Side-chain swaps in an antibody Fv against a phosphopantetheine-binding protein

The target was a phosphopantetheine-binding protein from Streptomycetaceae: MSQGQLSNSAERPVEEVAELWTALLHRKSVPHDVSFIELGGDSLLIIALLEEIEGRFGVYLEAEEVLEDLTVTGIATAIAGARQAG

The starting Fv, numbered sequentially along each chain, was: VH: EVQLVESGGGLVQPGGSLRLSCAASGFTFSYSIMNWVRQAPGKGLEWVGEIWAAIPGATTHYAESVKGRFTISRDDSKNSLYLQMNSLKTEDTAVYYCARFPPASGIYGPSIYNMAPWGQGTTVTVSS VL: DIVMTQTPLSLSVTPGQPASISCKSSQSLQDEYGVTPLNWVLQKPGQSPQRLIYEVSKRDSGVPDRFSGSGSGTDFTLKISRVEAEDVGVYYCMQMLTLTTFGQGTKLEIK

Predicted structure:
């Protein structure tokens, strides 16, 4: 078992994704388990979100993963998963 | 380390202008809502204004006491926040702080993204 | 504008005794998702302000558990169970629901 401890294998960037939510939605309060759309996101903001994820985190998320759980927590989990696969 | 460093304070006559700068480091400045807060001698904290992330378009808000005279701007390529102060009055005399106020998102503990740093302040004196 | 009113404005406490600071807002600070962006900030003598408590009751890193925040809606309280000499300074409540406003401050001194 090469890891020994799982605490450092991949970190979910929950806080950085939450800050991105704040930026794109212009909201100071961003619950981590409420969908981007419910918080006021639209299709143009979703495109901007995906562009920022690729540019900022260096990962490419599959549409299926994104659409399954478009929340701060869901996207942070998808980013962590993509980093481990890459 | 997370840091905010203000500069540009000084002595200016009523009706004059002054531009303050705030250099940021150690966090993702471009996502942050940045704030100016001032404190007149012997007085409490007074919020001056805020600037939102440039994506999708930077929005600013101001306290009524400075609206129309002060302008907040940012340059994300330089991790810098600015306060342009015009038509200065003696009641604008204060220490000016820049600060990051993180979102109320349920982010807890010692995360860098939950940090709420304040600069050391820069002093503006408006006196005839 | 949301007005924040603190009481008392000055507090003198014997070391080891409790202290309590009240903060009232002119309107509810709870948003539609149940989040209440009410913070407590301390400015120690000669220093910049620093956040102590966020979201009513959450302590910042390094803040001792003798500090506790509570309240809801329009009424909020900061309590220090046993005041120590290092606790001197001015305490501000601060709301971030609509723009940002501070209370007037409560100066805590050791007696």
């Amino acid at each position: 078992m090469s890891q020994g401890q799982l605490s450092n294998s991949a970190e979910r960037p929950v806080e950085e994704v939450a800050e991105l939510w704040t930026a794109l939605l212009h909201r100071k309060s961003v619950p981590h388990d409420v969908s981007f759309i419910e918080l006021g996101g639209d299709s143009l903001l979703i495109i901007a979100l995906l562009e920022e994820i690729e540019g900022r985190f260096g990962v490419y998320l599959e549409a299926e993963e994104v659409l399954e759980d478009l929340t701060v927590t869901g996207i942070a989990t998808a980013i962590a998963g993509a980093r481990q696969a890459g | 380390e997370v840091q905010l460093v203000e500069s540009g304070g000084g002595l200016v006559q009523p009706g004059g202008s002054l531009r303050l700068s705030c250099a940021a480091s150690g966090f993702t400045f471009s996502y942050s809502i940045m704030n100016w807060v001032r404190q007149a001698p012997g007085k409490g904290l007074e919020w001056v204004g805020e600037i939102w992330a440039a994506i999708p378009g930077a929005t600013t808000h101001y306290a009524e006491s400075v609206k129309g005279r002060f302008t907040i701007s940012r340059d994300d390529s330089k991790n810098s926040l600015y306060l342009q102060m015009n038509s200065l009055k003696t009641e604008d005399t204060a220490v000016y702080y820049c600060a990051r106020f993180p979102p109320a998102s349920g982010i807890y503990g010692p995360s860098i993204y939950n940090m709420a740093p304040w600069g050391q302040g820069t002093t503006v004196t408006v006196s005839s | 504008d949301i007005v924040m009113t603190q009481t008392p404005l000055s507090l003198s406490v014997t070391p080891g005794q409790p202290a309590s600071i009240s903060c009232k807002s002119s309107q509810s600070l709870q948003d539609e998702y149940g989040v209440t962006p009410l913070n407590w900030v301390l400015q120690k003598p000669g220093q910049s302000p620093q956040r102590l408590i966020y979201e009513v009751s959450k302590r910042d890193s390094g803040v001792p558990d003798r500090f506790s925040g509570s309240g809801s809606g329009t009424d909020f309280t900061l309590k220090i169970s046993r005041v120590e000499a290092e606790d001197v300074g001015v305490y501000y409540c601060m709301q971030m629901l609509t723009l940002t406003t501070f209370g007037q401050g409560t100066k805590l001194e050791i007696k």

All structures and effects on binding were computed, not measured.

The first trial swapped heavy-chain serine 32 to tyrosine and isoleucine 107 to methionine; predicted affinity decreased relative to the start. In CDR-H1, Tyr32 replaced a hydrogen bond to target Glu19 with packing, and heavy-chain Arg100 lost its salt bridge there, perhaps leaving the carboxylate short of polar partners. In CDR-H3, Met107 exchanged packing against target His32 for a backbone hydrogen bond.

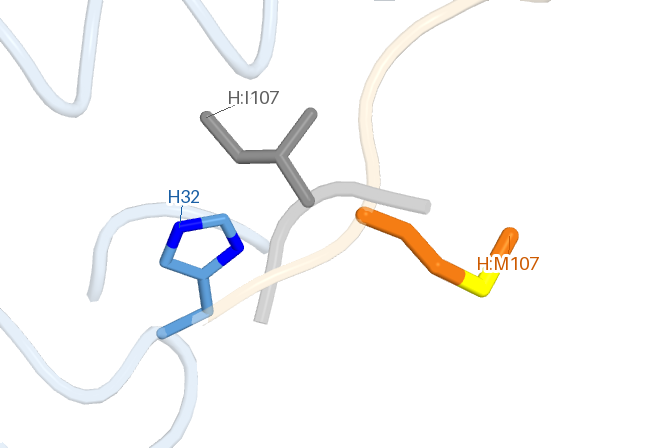
Heavy-chain isoleucine 107 (gray) to methionine (orange), beside target His32 (blue). Each close-up shows one of several predicted models, with close polar atoms joined by dashes; the text follows the consensus of the predictions, so the two can differ.

Swapping heavy-chain proline 103 to leucine severely impaired predicted binding. The CDR-H3 proline had rested against target Thr22, and its ring may have shaped the loop. The variant could not be placed reliably, so its contacts were unknown.

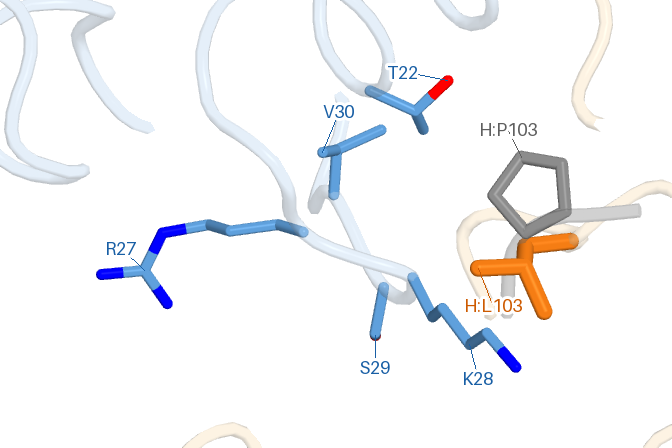
Heavy-chain proline 103 to leucine, near target Thr22 and Lys28.

With heavy-chain arginine 100 to tyrosine and light-chain aspartate 31 to glutamate, modelled engagement was comparable to the running best. The pose shifted, and Tyr100 met target Glu19 through a hydrogen bond and packing instead of a salt bridge. Glu31 gave up a hydrogen bond to target Ser29 and replaced light-chain Glu32 as the partner of target Arg27. Gains and losses apparently balanced.

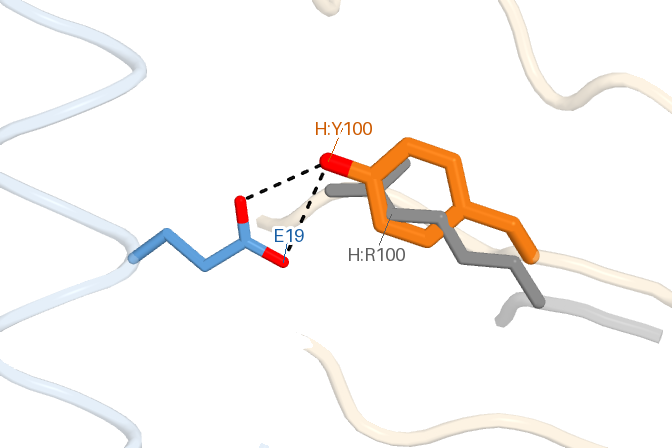
Heavy-chain arginine 100 to tyrosine, beside target Glu19.

The next trial swapped heavy-chain tyrosine 31 to aspartate and light-chain glutamate 32 to arginine; predicted affinity fell sharply. Tyr31 had lain against target Glu16, Glu19 and Leu20 and hydrogen-bonded to Glu52, while Glu32 had paired with target Arg27. No dependable pose emerged, but either swap could have brought like charges together.

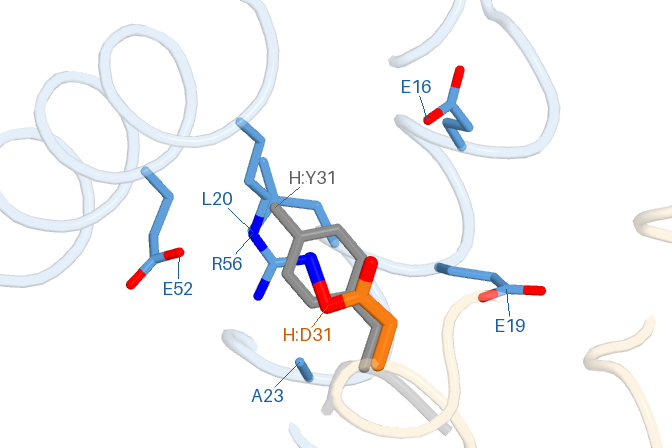
Heavy-chain tyrosine 31 to aspartate, among target Glu16, Glu19, Leu20 and Glu52.

Swapping heavy-chain tryptophan 52 to arginine and serine 105 to asparagine greatly weakened predicted binding. Trp52 in CDR-H2 had spanned target His26, Arg27 and Lys28, and Ser105 had hydrogen-bonded to target His32. The new pose was uncertain, though arginine seemed a poor match for that basic loop.

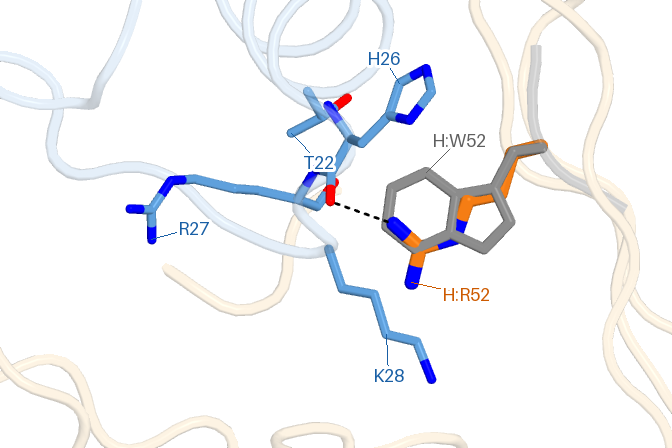
Heavy-chain tryptophan 52 to arginine, near target His26, Arg27 and Lys28.

With heavy-chain alanine 53 to serine, modelled engagement improved, and the variant became the running best. Both small CDR-H2 side chains touched target Ala23, and heavy-chain Pro103 lost contact with target Thr22. The contacts did not explain the gain.

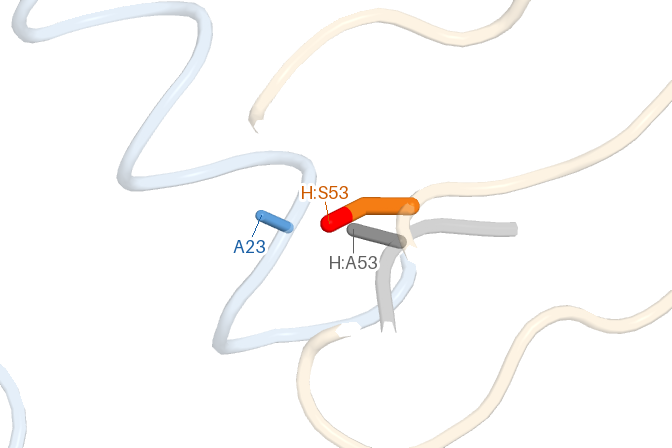
Heavy-chain alanine 53 to serine, beside target Ala23.

Light-chain proline 37 was then swapped to phenylalanine; predicted affinity increased, and the swap was kept. The CDR-L1 proline had made no lasting contact, whereas the larger aromatic ring reached target Lys28 and Ser29, probably burying more of that loop. The pose shifted, heavy-chain Ser53 gained a backbone hydrogen bond to target His26, and heavy-chain Pro103 returned to target Thr22.

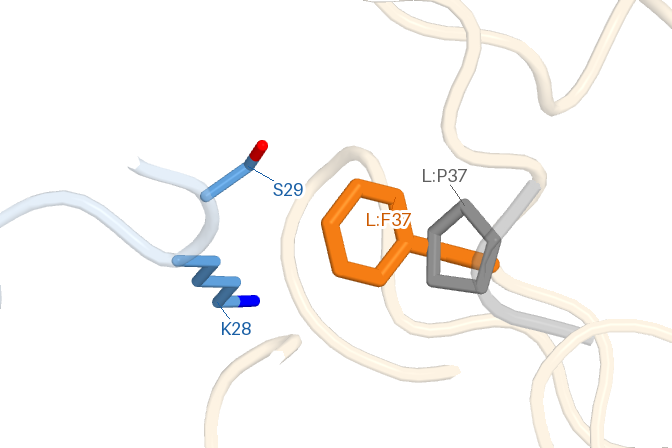
Light-chain proline 37 to phenylalanine, beside target Lys28 and Ser29.

Swapping heavy-chain tryptophan 52 to glycine and glycine 57 to serine severely impaired predicted binding. Where the indole had covered target His26 through Lys28, Gly52 only grazed His26. Position 57 lost an already marginal contact with that histidine, so the missing ring was the likelier cause.

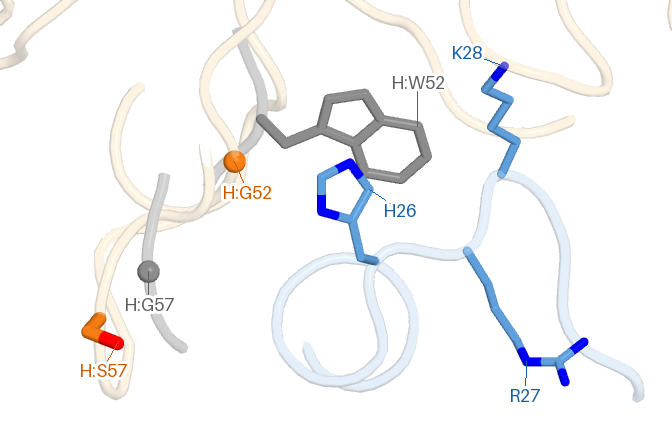
Heavy-chain tryptophan 52 to glycine and glycine 57 to serine, near target His26, Arg27 and Lys28.

With heavy-chain arginine 100 to lysine, modelled engagement stayed about level, and arginine was retained. Lysine preserved the salt bridge to target Glu19, suggesting that either cation served.

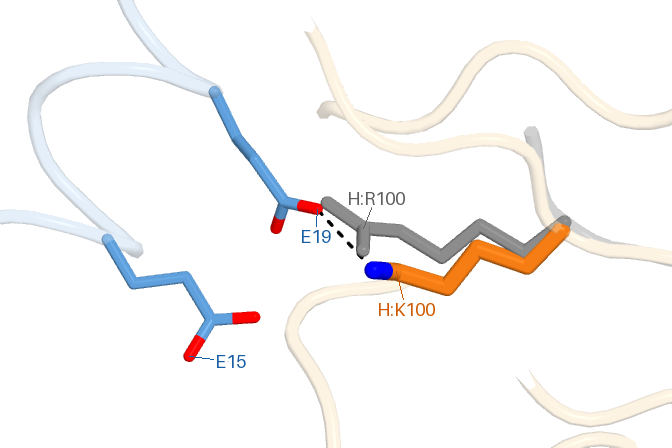
Heavy-chain arginine 100 to lysine, near target Glu15 and Glu19.

Another trial swapped light-chain phenylalanine 37 to valine and methionine 96 to aspartate; predicted affinity decreased. Val37 fell short of target Lys28 and Ser29. In CDR-L3, Asp96 still lay against that lysine and traded a backbone hydrogen bond for a salt bridge, which apparently could not make up for the lost ring.

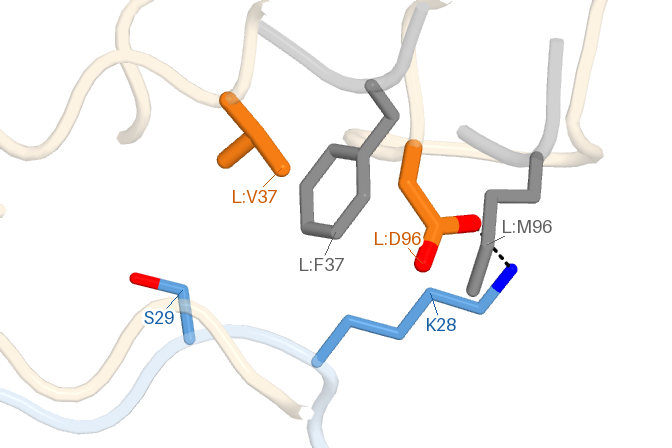
Light-chain phenylalanine 37 to valine and methionine 96 to aspartate, near target Lys28 and Ser29.

Swapping heavy-chain isoleucine 55 to leucine and serine 105 to threonine boosted predicted binding, and both were carried forward. Leu55 kept its contact with target Leu24 and also reached Glu52. Thr105 retained a backbone hydrogen bond to target His32 and added packing against Ala18. A relocated branch and an extra methyl group may have tightened the fit to the target's helices, though neither was tested alone.

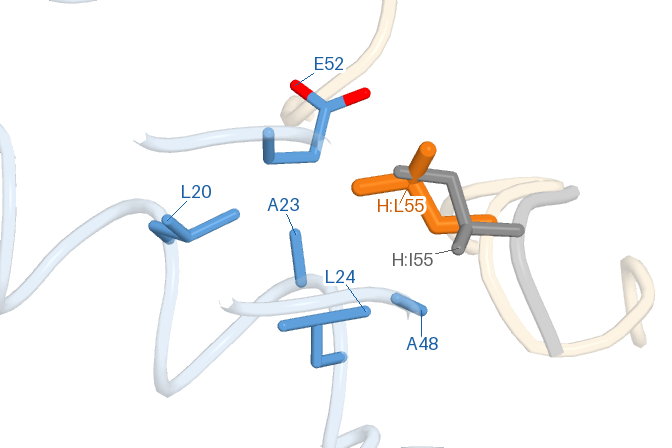
Heavy-chain isoleucine 55 to leucine, near target Leu24 and Glu52.

Heavy-chain threonine 28 was swapped to tyrosine; predicted affinity roughly matched the running best, which stood. This CDR-H1 position exchanged a hydrogen bond to target Arg56 for packing against it, seemingly an even trade.

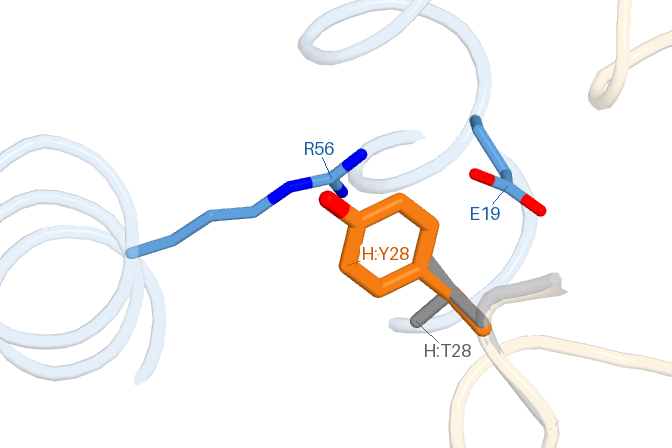
Heavy-chain threonine 28 to tyrosine, near target Glu19 and Arg56.

Swapped into the newer running best, heavy-chain arginine 100 to lysine again left predicted binding essentially unaltered and was not kept. The salt bridge to target Glu19 persisted, and a new contact between heavy-chain Ala104 and target Ser29 brought no evident benefit.

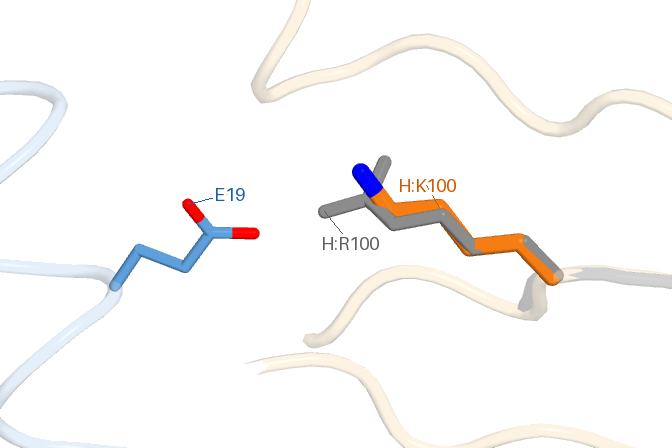
Heavy-chain arginine 100 to lysine, beside target Glu19.

With heavy-chain serine 53 to glutamine and light-chain aspartate 31 to tyrosine, modelled engagement was greatly reduced. Tyr31 replaced a hydrogen bond to target Ser29 with packing. Gln53 kept serine's contacts, but nearby heavy-chain Leu55, Pro56 and Thr59 lost packing against target Glu52, Leu24 and His26, respectively. Crowding in CDR-H2, the lost hydrogen bond or both could have been responsible.

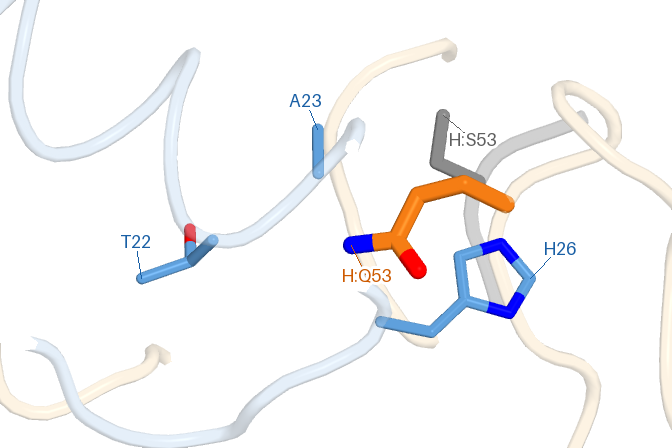
Heavy-chain serine 53 to glutamine, near target Ala23 and His26.

Light-chain phenylalanine 37 was swapped to serine; predicted affinity decreased. The small polar side chain did not maintain contact with target Lys28, and a salt bridge from heavy-chain Glu50 to that lysine did not compensate. Like proline and valine, serine appeared to lack the necessary reach.

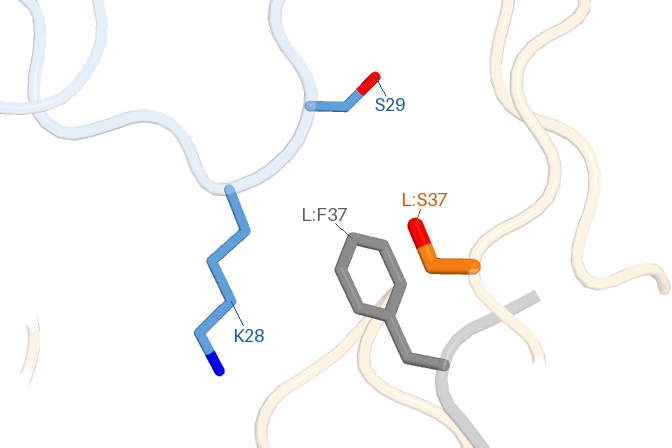
Light-chain phenylalanine 37 to serine, near target Lys28 and Ser29.

Swapping heavy-chain isoleucine 33 to leucine and tyrosine 113 to valine strengthened predicted binding, and both entered the running best. Leu33 only brushed target Lys28, against which isoleucine had packed. In CDR-H3, Val113 stayed against target Glu15 but exchanged packing and a hydrogen bond at Glu16 for packing at Glu19. The gain may have been indirect, since heavy-chain Thr59 acquired a hydrogen bond to target His26 and heavy-chain Thr105 reached target Glu15.

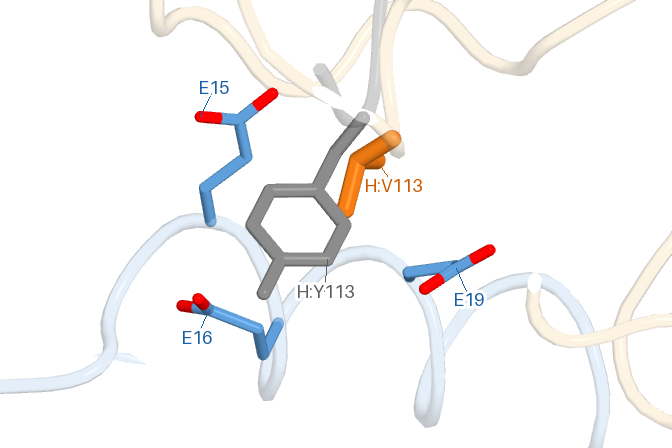
Heavy-chain tyrosine 113 to valine, near target Glu15, Glu16 and Glu19.

With heavy-chain tryptophan 52 to isoleucine and alanine 104 to isoleucine, modelled engagement dropped steeply. Ile52 touched target His26 but no longer Arg27 or Lys28, suggesting that hydrophobicity could not replace the indole's breadth. Ile104 kept the main-chain hydrogen bond to target Lys28 and added another to Val30, without rescuing the variant.

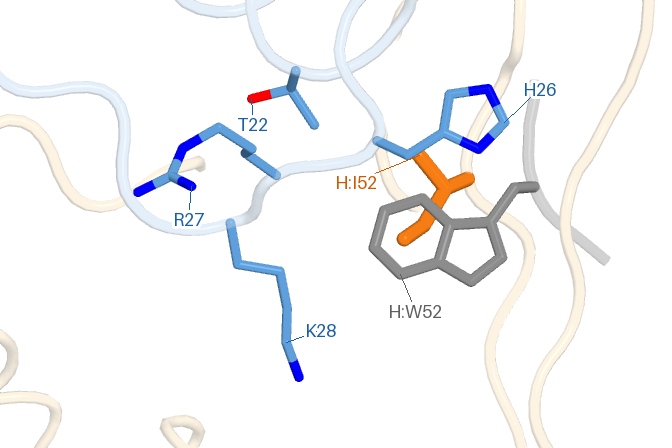
Heavy-chain tryptophan 52 to isoleucine, near target His26, Arg27 and Lys28.

Heavy-chain tryptophan 52 was swapped to glutamate and serine 111 to aspartate; predicted affinity decreased. Glu52 hydrogen-bonded to target His26 but lost Arg27 and Lys28 despite its complementary charge. Asp111 replaced a hydrogen bond to target Glu15 with a close, presumably repulsive, approach of like charges.

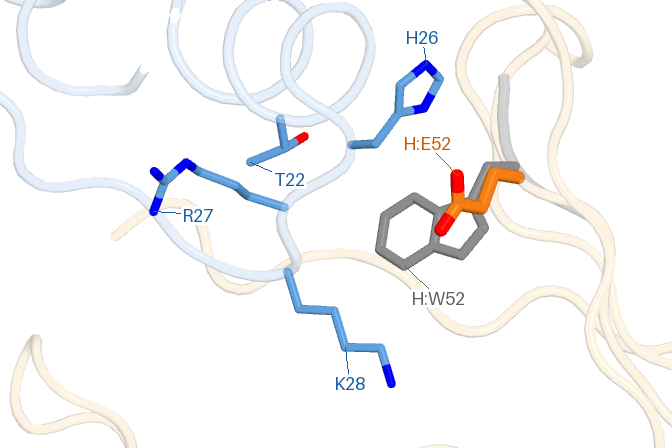
Heavy-chain tryptophan 52 to glutamate, near target His26, Arg27 and Lys28.

The best design overall carried heavy-chain Leu33, Ser53, Leu55, Thr105 and Val113 with light-chain Phe37. Its interface was confidently modelled, and its predicted binding was far better than that of the start.

Its sequence was: VH: EVQLVESGGGLVQPGGSLRLSCAASGFTFSYSLMNWVRQAPGKGLEWVGEIWSALPGATTHYAESVKGRFTISRDDSKNSLYLQMNSLKTEDTAVYYCARFPPATGIYGPSIVNMAPWGQGTTVTVSS VL: DIVMTQTPLSLSVTPGQPASISCKSSQSLQDEYGVTFLNWVLQKPGQSPQRLIYEVSKRDSGVPDRFSGSGSGTDFTLKISRVEAEDVGVYYCMQMLTLTTFGQGTKLEIK

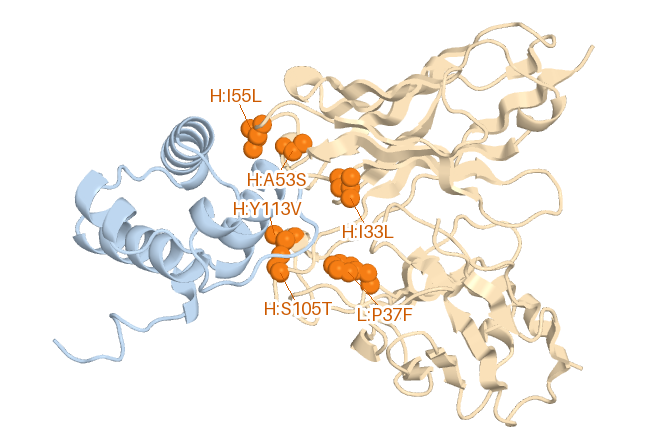
The final complex, with the target pale blue, the binder pale orange and side chains that differ from the start as orange spheres.

The predictions favored aromatic cover for the target loop around Lys28. Light-chain Phe37 had the most direct support, from swaps made singly. Heavy-chain Trp52 also appeared central, as every variant lacking it fared worse, although each carried a second swap. Backbone hydrogen bonds from heavy-chain Ala104 and light-chain Met96 and Leu99 held target Lys28, while light-chain Asp31 and Glu32 partnered target Ser29 and Arg27.

Along the target's helices, the favored heavy-chain residues were tyrosine at 31, proline at 103, a small serine at 53 and a partner for target Glu19 at 100, where arginine and lysine served alike. Heavy-chain Leu55 with Thr105, and Leu33 with Val113, were favored as pairs. The predictions argued against shrinking the aromatics around target Lys28 and, less certainly because the swaps were paired, against bulk at heavy-chain 32 or 53, acids facing the target's glutamates and arginines facing its basic loop.